# Designing an antibody Fv against a DUF4262 domain-containing protein

Our target is a DUF4262 domain-containing protein from Alphaproteobacteria.

Here is its sequence: MTADEYKAALQSILSAHAPGTLERLNAIKHSLPQKARQVKVGVHPGQSEEGFFDIAVHLEGPDLYVLNKTIASHRFLFEVKCVDGQMQPDVPMFDPDEVAFSVNDVIVDTCIEWVESLWQQLGGVGLPAVIFGDEGYGTTDSKPLLP

And here is the starting Fv: VH: EVQLVESGGGLIQPGGSLRLSCVVSGFTLSNHPMSWIRQAPGKGLEWVSVIFAKGKTKYADSVKGRFTISRDSSQNTLYLQMNSLRAEDTAVYYCARLEKRNSAWGQGTLVTVSS VL: DIQMTQSPSPLSASVGDRVTITCQASQDIIRYLNWYQQKPGKAPKLLIHDAKYLQAGVPSRFSGSGSGTDFTFTISSLQPEDIATYYCQQSLSYPWTFGGGTKVEIK

A model of the two together, with the target as the first chain:
């Protein structure tokens, strides 16, 4: 599997997941605490280049613990789980020592594009927002999202 | 079988320099984030530095500007160049593949900086 | 940097006791918390990742729970081979900081 083929496979899976993710984003938008000052979306790969990743919402402002507890039920926009030995969602999996490209770079770059498209569909959340990937991955450190 | 073997520790005077090596086997070093972690005698674990698969590096504030992490992918070897050593750098230094969901560690090499 | 505060330190218990160690992060780390075991003269060993998931081969008497800033590590029935120092470690952002450790001893 090439990097371009992998990106296309991820885009297809993320696209199928998008309606549920938009519902979670809308729930967050309508339950933002008054003290929240910024929304950050993090793309968090498993770092072993196997294909695991999460996408999670982080609220910035005073008392980060209390703020983020308010979104706990909706904060994961995407989550790869192993259920009975099967990936859910069924994302491509790799042996880190045999793959010819950076799996985590593709994950971060693809997920940033996907979340940007979701923010456009949502019309923003009424706060400054940014998206980032974990350090060491992707072609972009962080990027503003439509407010 | 994954193995990490550190070497290059020893006794050094303050202000001196030392280079640690870590030879890995059972995986391709440059495909994984690789870290140095240290432990002063009788104390806890302190993360020191990481080199990512793409070669980006990060350092703890206590060593920034004095220590340099590097690698030689052809020899599957990780390095820590330690300059301007201080007594507080005295520790066992571990080479590790630290990941969110997995880790592999060497047995460590002792660095003693005696004033 | 994210500070990790561990308690108690140290801890004495009898074989068969339930042992509980807590770890508090200075910031929200969601679930990105690991538990390590270190026996004297040995390298640390990862027991639990992402707050609650056991590594392969780790006995089921070990468990973890928590999210956000407050995390708990439990040994349901302490065995003699569990004498070690236990560390929590956050893996949300670099530097990946460790707790101060909890030395578990048999009475």
């Amino acid at each position: 599997m090439t990097a371009d083929e992998y990106k296309a496979a991820l885009q297809s899976i993320l696209s199928a997941h998008a309606p549920g993710t938009l519902e979670r984003l809308n729930a967050i938008k309508h339950s933002l605490p008054q003290k929240a000052r910024q929304v950050k979306v993090g793309v968090h790969p498993g770092q072993s280049e196997e294909g695991f990743f999460d996408i999670a919402v982080h609220l910035e402002g005073p008392d980060l613990y209390v703020l983020n507890k308010t979104i706990a039920s909706h904060r994961f926009l995407f989550e790869v789980k192993c259920v009975d030995g099967q990936m859910q969602p069924d994302v491509p999996m790799f042996d880190p020592d045999e793959v010819a490209f950076s799996v985590n770079d593709v994950i971060v770059d693809t997920c940033i594009e996907w979340v940007e498209s979701l923010w456009q569909q949502l019309g923003g959340v009424g706060l400054p927002a940014v998206i980032f990937g974990d350090e060491g991955y992707g072609t972009t450190d962080s990027k503003p999202l439509l407010p | 079988e994954v193995q990490l073997v550190e070497s290059g520790g020893g006794l050094i005077q303050p202000g001196g320099s030392l280079r640690l090596s870590c030879v890995v086997s059972g995986f391709t070093l440059s495909n994984h984030p690789m870290s140095w972690i240290r432990q002063a005698p009788g104390k806890g674990l302190e993360w020191v530095s990481v080199i990512f698969a793409k070669g980006k590096t990060k350092y703890a504030d206590s060593v920034k500007g004095r220590f340099t992490i590097s690698r030689d992918s052809s020899q599957n070897t990780l390095y820590l160049q330690m300059n301007s050593l201080r007594a507080e750098d005295t520790a066992v230094y571990y080479c590790a593949r630290l990941e969110k969901r997995n880790s592999a560690w060497g047995q460590g090499t002792l660095v003693t900086v005696s004033s | 940097d994210i500070q990790m505060t561990q308690s108690p330190s140290p801890l004495s218990a009898s074989v068969g006791d339930r042992v509980t160690i807590t770890c508090q992060a200075s910031q929200d780390i969601i679930r990105y918390l690991n538990w390590y075991q270190q026996k004297p003269g040995k390298a640390p060993k990862l027991l639990i990742h992402d707050a609650k998931y056991l590594q392969a081969g780790v006995p089921s008497r070990f468990s973890g729970s928590g999210s956000g800033t407050d995390f708990t590590f439990t040994i349901s029935s302490l065995q003699p081979e569990d004498i070690a120092t236990y560390y929590c470690q956050q893996s949300l952002s670099y530097p990946w900081t460790f707790g101060g450790g909890t030395k578990v001893e048999i009475k």

Every structure and binding outcome we discuss is a computer prediction, and none comes from an experiment.

## 1. H:Lys100 to Met

We number each chain sequentially, with H: and L: marking the binder's heavy and light chains; unprefixed positions are the target's. H:Lys100, in CDR-H3, lies against Gln47 and forms a salt bridge with Asp134. Changing it to Met makes predicted binding much weaker.

Methionine only grazes Pro45, Gln47 and Asp134. It has similar reach but no charge, so the lost salt bridge is the likely cause. The parent sequence, our best design so far, stays unchanged.

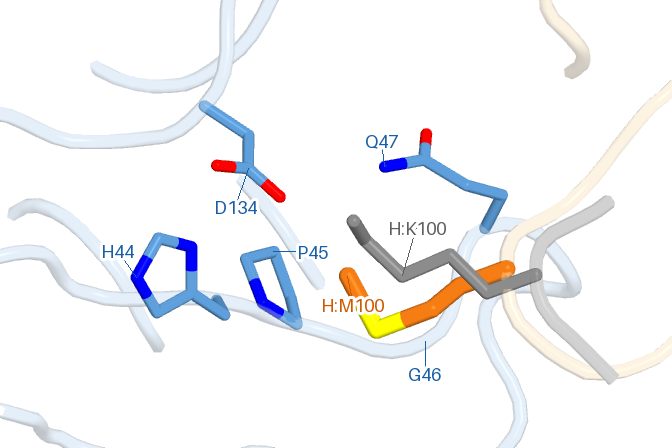
H:Lys100 to Met, with the old side chain in gray, the new one in orange, and target residues His44, Pro45, Gly46, Gln47 and Asp134 in blue. These views use one predicted model apiece and draw its polar contacts as dashes; the text goes by what most predictions agree on, which may be fewer bonds.

## 2. L:Tyr32 to Phe

In CDR-L1, L:Tyr32 rests on His44 and hydrogen-bonds to Asp54. Given Phe here, the model would expect diminished binding.

The ring still meets His44, but the bond to Asp54 goes with the hydroxyl. The pose also shifts: CDR-H1 rearranges its contacts around Pro96 and Asp97, and H:Lys100 loses Asp134. That hydroxyl may help hold the whole Fv in position, and we keep it.

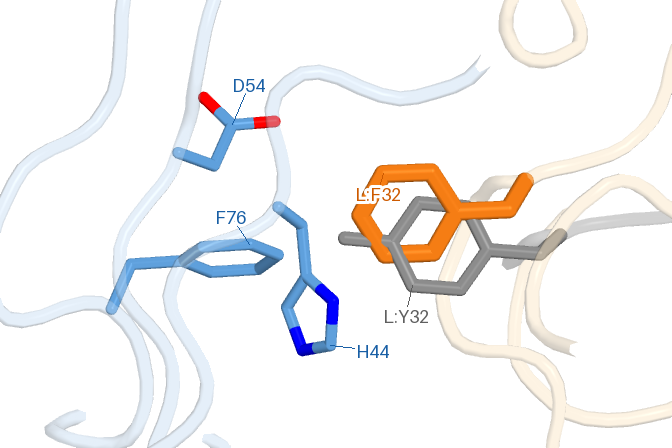
L:Tyr32 to Phe, with the target's His44, Asp54 and Phe76.

## 3. H:Lys58 to Tyr

H:Lys58, in CDR-H2, both packs and pairs its charge with Glu135. Under a replacement by Tyr, predicted binding is essentially unaffected.

Tyrosine keeps the packing without the salt bridge. So this charge pair seems dispensable, or else the ring makes up for it. With nothing gained, the parent sequence stands.

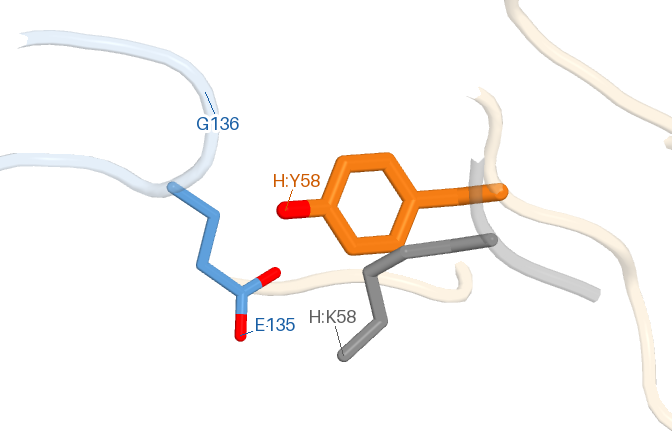
H:Lys58 to Tyr, beside the target's Glu135 and Gly136.

## 4. L:Leu92 to Met

Over in CDR-L3, L:Leu92 just brushes His44, His58 and Asp134. Taken on its own, Met here appears to be binding-neutral in the prediction.

Methionine does settle against both histidines, so notice that added contact need not mean a better design. We stay with leucine.

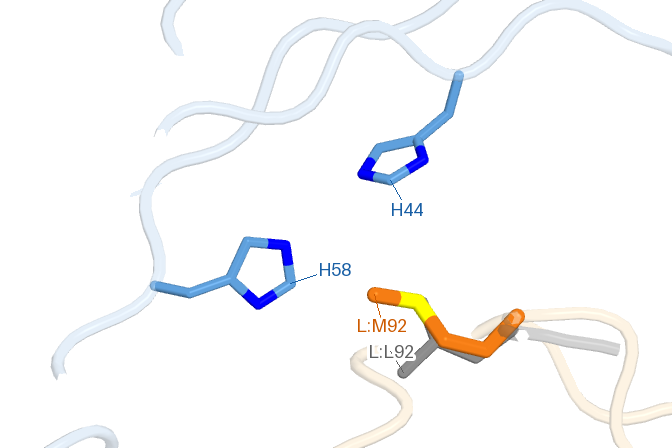
L:Leu92 to Met, with the target's His44 and His58.

## 5. L:Leu92 to Phe

Now the same lightly touching leucine becomes Phe. With this variant, the binder is predicted to hold the target more loosely.

The ring packs against His58 alone. Since Leu and Met fare alike, we might infer that this spot suits an aliphatic chain better than a rigid ring, though the contacts show no specific problem. Leucine remains.

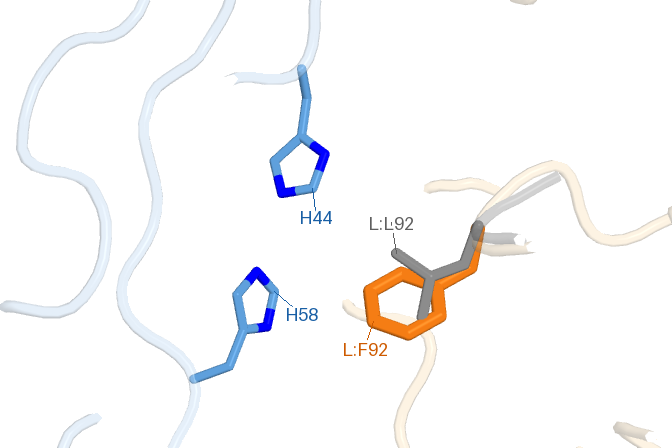
L:Leu92 to Phe, with the target's His44 and His58.

## 6. L:Asp28 to Asn

L:Asp28, in CDR-L1, sits against Asn68 and makes a salt bridge with Arg75. Replacing it with Asn makes predicted binding far weaker.

The model cannot place this variant on the target with confidence, so we have no new contacts to read. Asparagine is nearly the same shape but neutral, which suggests that the charge facing Arg75 is an anchor. We keep aspartate.

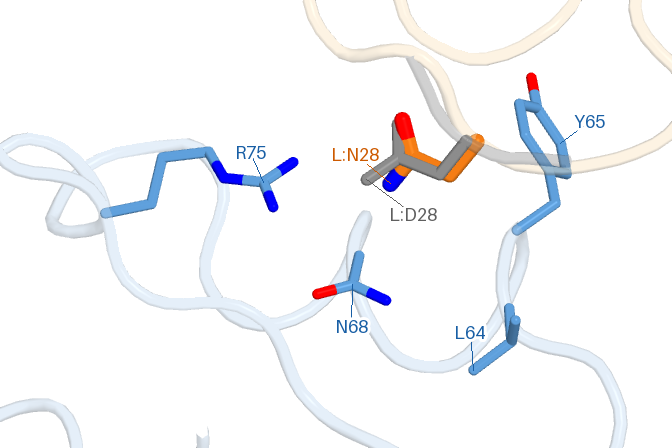
L:Asp28 to Asn, overlaid on the parent sequence's pose, with the target's Leu64, Tyr65, Asn68 and Arg75.

## 7. H:Glu99 to Asp

Back in CDR-H3, H:Glu99 leans on Ser48, in a target loop. Given Asp here, the model would expect improved binding.

Aspartate hydrogen-bonds to the backbone of Gln47 and Ser48 and to the Ser48 side chain, and it packs against Gln47. Being one carbon shorter probably puts its carboxylate where the loop can meet it. Elsewhere H:Lys100 gains contact with His44, while H:His32 loses its hydrogen bond to Asp97, H:Lys54 its packing on Asp105, and H:Arg101 its salt bridge with Asp54. This variant becomes the parent sequence.

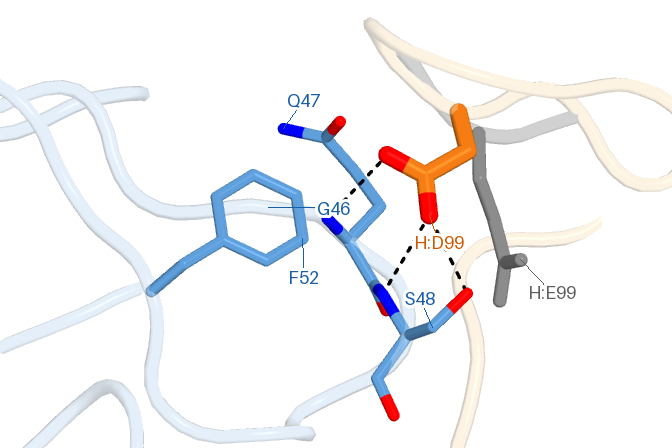
H:Glu99 to Asp, with the target's Gly46, Gln47, Ser48 and Phe52.

## 8. H:Thr28 to Ile

In the current parent sequence, H:Thr28 of CDR-H1 hydrogen-bonds to Asp97 through both backbone and side chain. Under a replacement by Ile, predicted binding is better.

The backbone bond survives, and packing against Asp97 takes the place of the hydroxyl's bond. Isoleucine is branched like threonine but larger, and covering more surface may be worth more than a bond that water can also supply. We carry it forward.

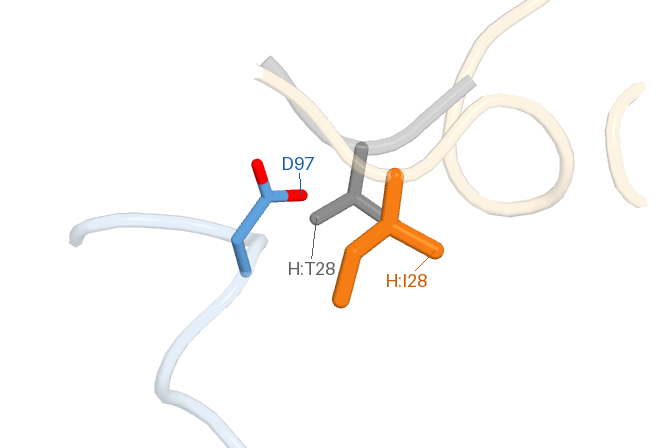
H:Thr28 to Ile, beside the target's Asp97.

## 9. L:Arg31 to Tyr

L:Arg31, in CDR-L1, forms salt bridges with Asp54 and Glu79 and lies against Phe76 and Glu79. Taken on its own, Tyr here appears to strongly disfavor binding in the model.

Tyrosine still reaches Phe76 and hydrogen-bonds to Asp54, but the salt bridges are gone. H:Lys100 also loses its packing on His44 and a backbone hydrogen bond to Gln47. This acidic patch seems to need a positive partner, so arginine stays.

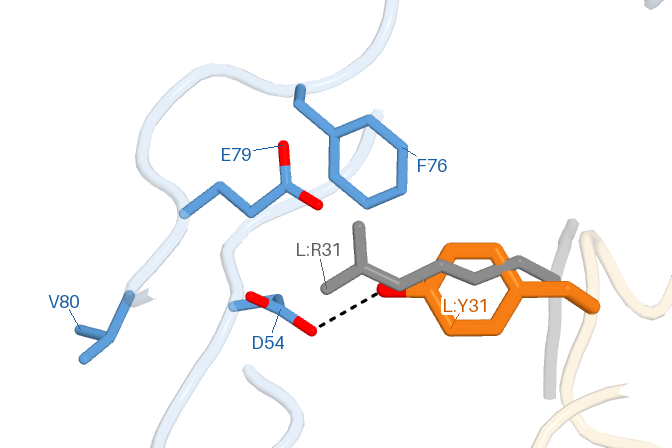
L:Arg31 to Tyr, with the target's Asp54, Phe76, Glu79 and Val80.

## 10. H:His32 to Tyr and H:Lys58 to Arg

Here two replacements come together. H:His32 in CDR-H1, by now only skimming Gln47, Ser48, Pro96 and Asp97, becomes Tyr. H:Lys58, still packed and paired with Glu135, becomes Arg. Once this variant is adopted, the binder is predicted to grip the target more tightly.

Tyrosine packs against Ser48 and Pro96 and hydrogen-bonds to Asp97, plausibly because it reaches farther than histidine. Arginine keeps the contacts lysine had, and L:Asp28 gains a hydrogen bond to His58. The contacts change more at H:32, but we cannot divide the credit. Both replacements enter the parent sequence.

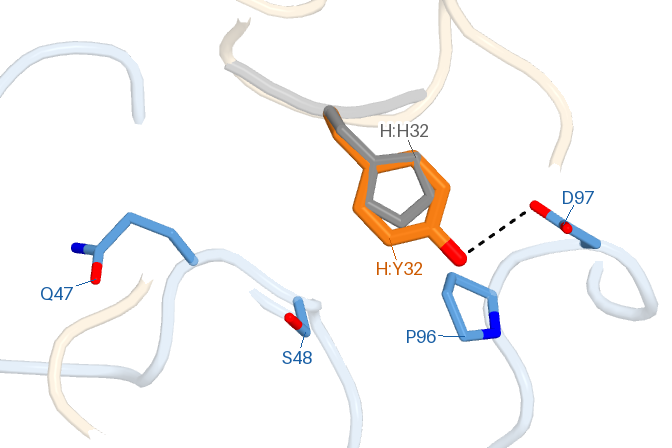
H:His32 to Tyr, with the target's Gln47, Ser48, Pro96 and Asp97.

## 11. H:Phe52 to Lys

H:Phe52, in CDR-H2, covers Glu135 and Gly136. Changing it to Lys makes predicted binding weaker.

Lysine forms a salt bridge with Glu135 but gives up the packing. Hydrogen bonds from H:Lys54 to the Gly138 backbone and from L:Asp28 to His58 also disappear. Glu135 already has a positive partner in H:Arg58, so a flat ring over this loop is probably more useful than another charge. We retain phenylalanine.

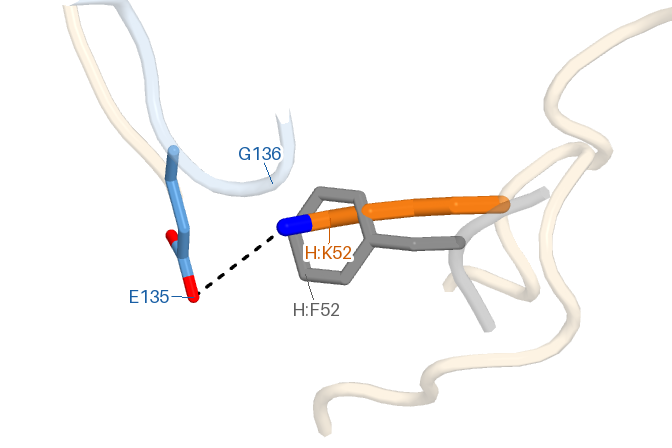
H:Phe52 to Lys, with the target's Glu135 and Gly136.

## 12. H:Lys100 to Thr and L:Gln27 to Leu

H:Lys100 now packs on His44, makes a backbone hydrogen bond to Gln47 and pairs with Asp134; it becomes Thr. Meanwhile L:Gln27 in CDR-L1, in slight contact with Leu64, becomes Leu. Given both replacements, the model would expect greatly diminished binding.

Threonine, short and neutral, only grazes Gly46 and Gln47. The new leucine does pack against Leu64, and H:Lys54 regains its packing on Asp105, while L:Asp28 loses its bond to His58. Recalling variant 1, we suspect the missing lysine, although this pair cannot isolate either effect. Neither replacement is kept.

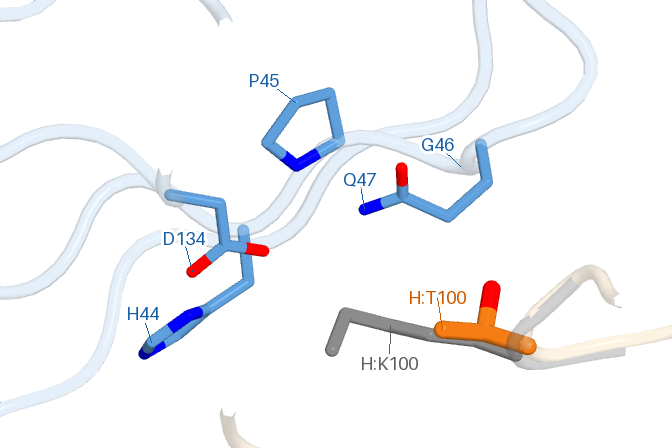
H:Lys100 to Thr, with the target's His44, Pro45, Gly46, Gln47 and Asp134.

## 13. L:Ile30 to Glu

L:Ile30, in CDR-L1, nestles against Arg75 and Phe76. Under a replacement by Glu, predicted binding is much worse.

Glutamate touches His58 and Arg75, but it forms no salt bridge and loses Phe76. We have probably put an unpaired charge in a place that suits a hydrophobic group, even with an arginine next door. Isoleucine stays.

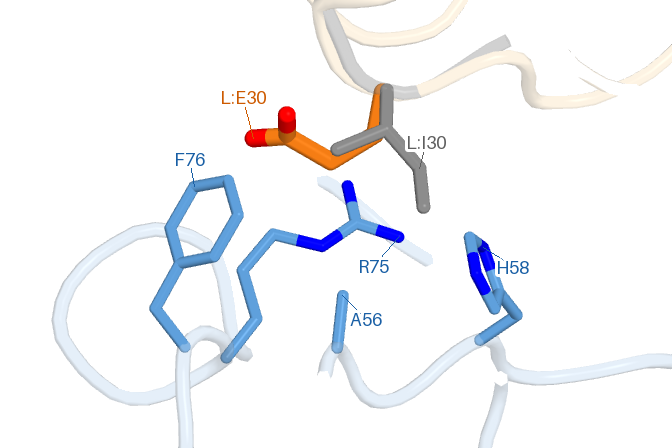
L:Ile30 to Glu, with the target's Ala56, His58, Arg75 and Phe76.

## 14. H:Tyr32 to Ser

We return to H:Tyr32, which packs against Ser48 and Pro96 and hydrogen-bonds to Asp97. Taken on its own, Ser here appears to sharply disfavor binding in the prediction.

Serine makes only glancing contact with Gln47, and the hydrogen bonds from H:Asn31 to Asp97 and L:Asp28 to His58 are lost. A hydroxyl alone seems insufficient without the ring that fills the gap and carries it to Asp97. We keep tyrosine.

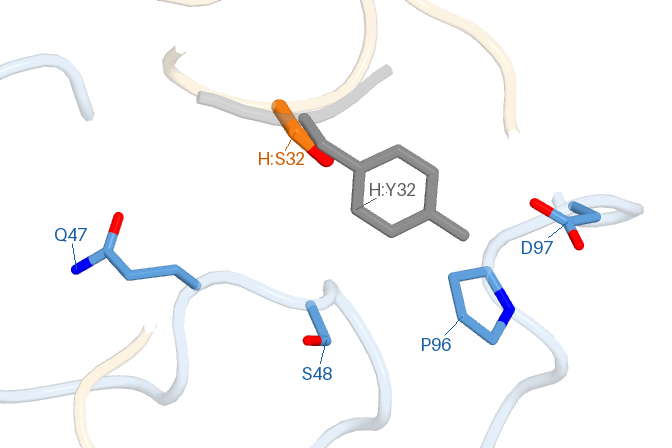
H:Tyr32 to Ser, with the target's Gln47, Ser48, Pro96 and Asp97.

## What this target asks of a binder

Our best design is variant 10, which carries H:Thr28 to Ile, H:His32 to Tyr, H:Lys58 to Arg and H:Glu99 to Asp. It is predicted to bind far better than the starting Fv, with a confidently modelled interface.

Here is its sequence: VH: EVQLVESGGGLIQPGGSLRLSCVVSGFILSNYPMSWIRQAPGKGLEWVSVIFAKGKTRYADSVKGRFTISRDSSQNTLYLQMNSLRAEDTAVYYCARLDKRNSAWGQGTLVTVSS VL: DIQMTQSPSPLSASVGDRVTITCQASQDIIRYLNWYQQKPGKAPKLLIHDAKYLQAGVPSRFSGSGSGTDFTFTISSLQPEDIATYYCQQSLSYPWTFGGGTKVEIK

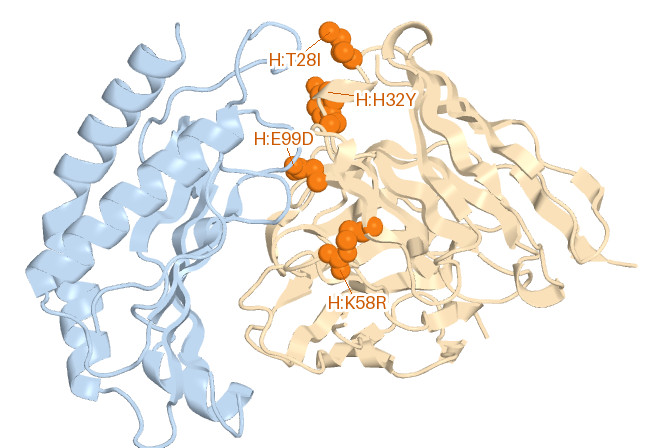
The whole final complex, with the target in pale blue, the binder in pale orange, and side chains that differ from the start as orange spheres.

So what do the predictions favor? First, matched charges: H:Lys100 facing Asp134, L:Arg31 facing Asp54 and Glu79, and L:Asp28 facing Arg75. They also favor the short acid H:Asp99 at the Gln47–Ser48 loop, and tyrosines whose rings pack while their hydroxyls reach an aspartate, H:Tyr32 to Asp97 and L:Tyr32 to Asp54. Nonpolar side chains suit H:Ile28 against Asp97, H:Phe52 over Glu135 and Gly136, and L:Ile30 against Phe76.

There is some freedom at H:58, which tolerates Lys, Tyr or Arg, and at L:92, which takes Leu or Met. The predictions argue against Phe at L:92, against neutralizing the matched charges, against stripping the hydroxyl from L:Tyr32 or the ring from H:Tyr32, and against trading the packing at H:52 or L:30 for a charge merely because an opposite charge lies nearby.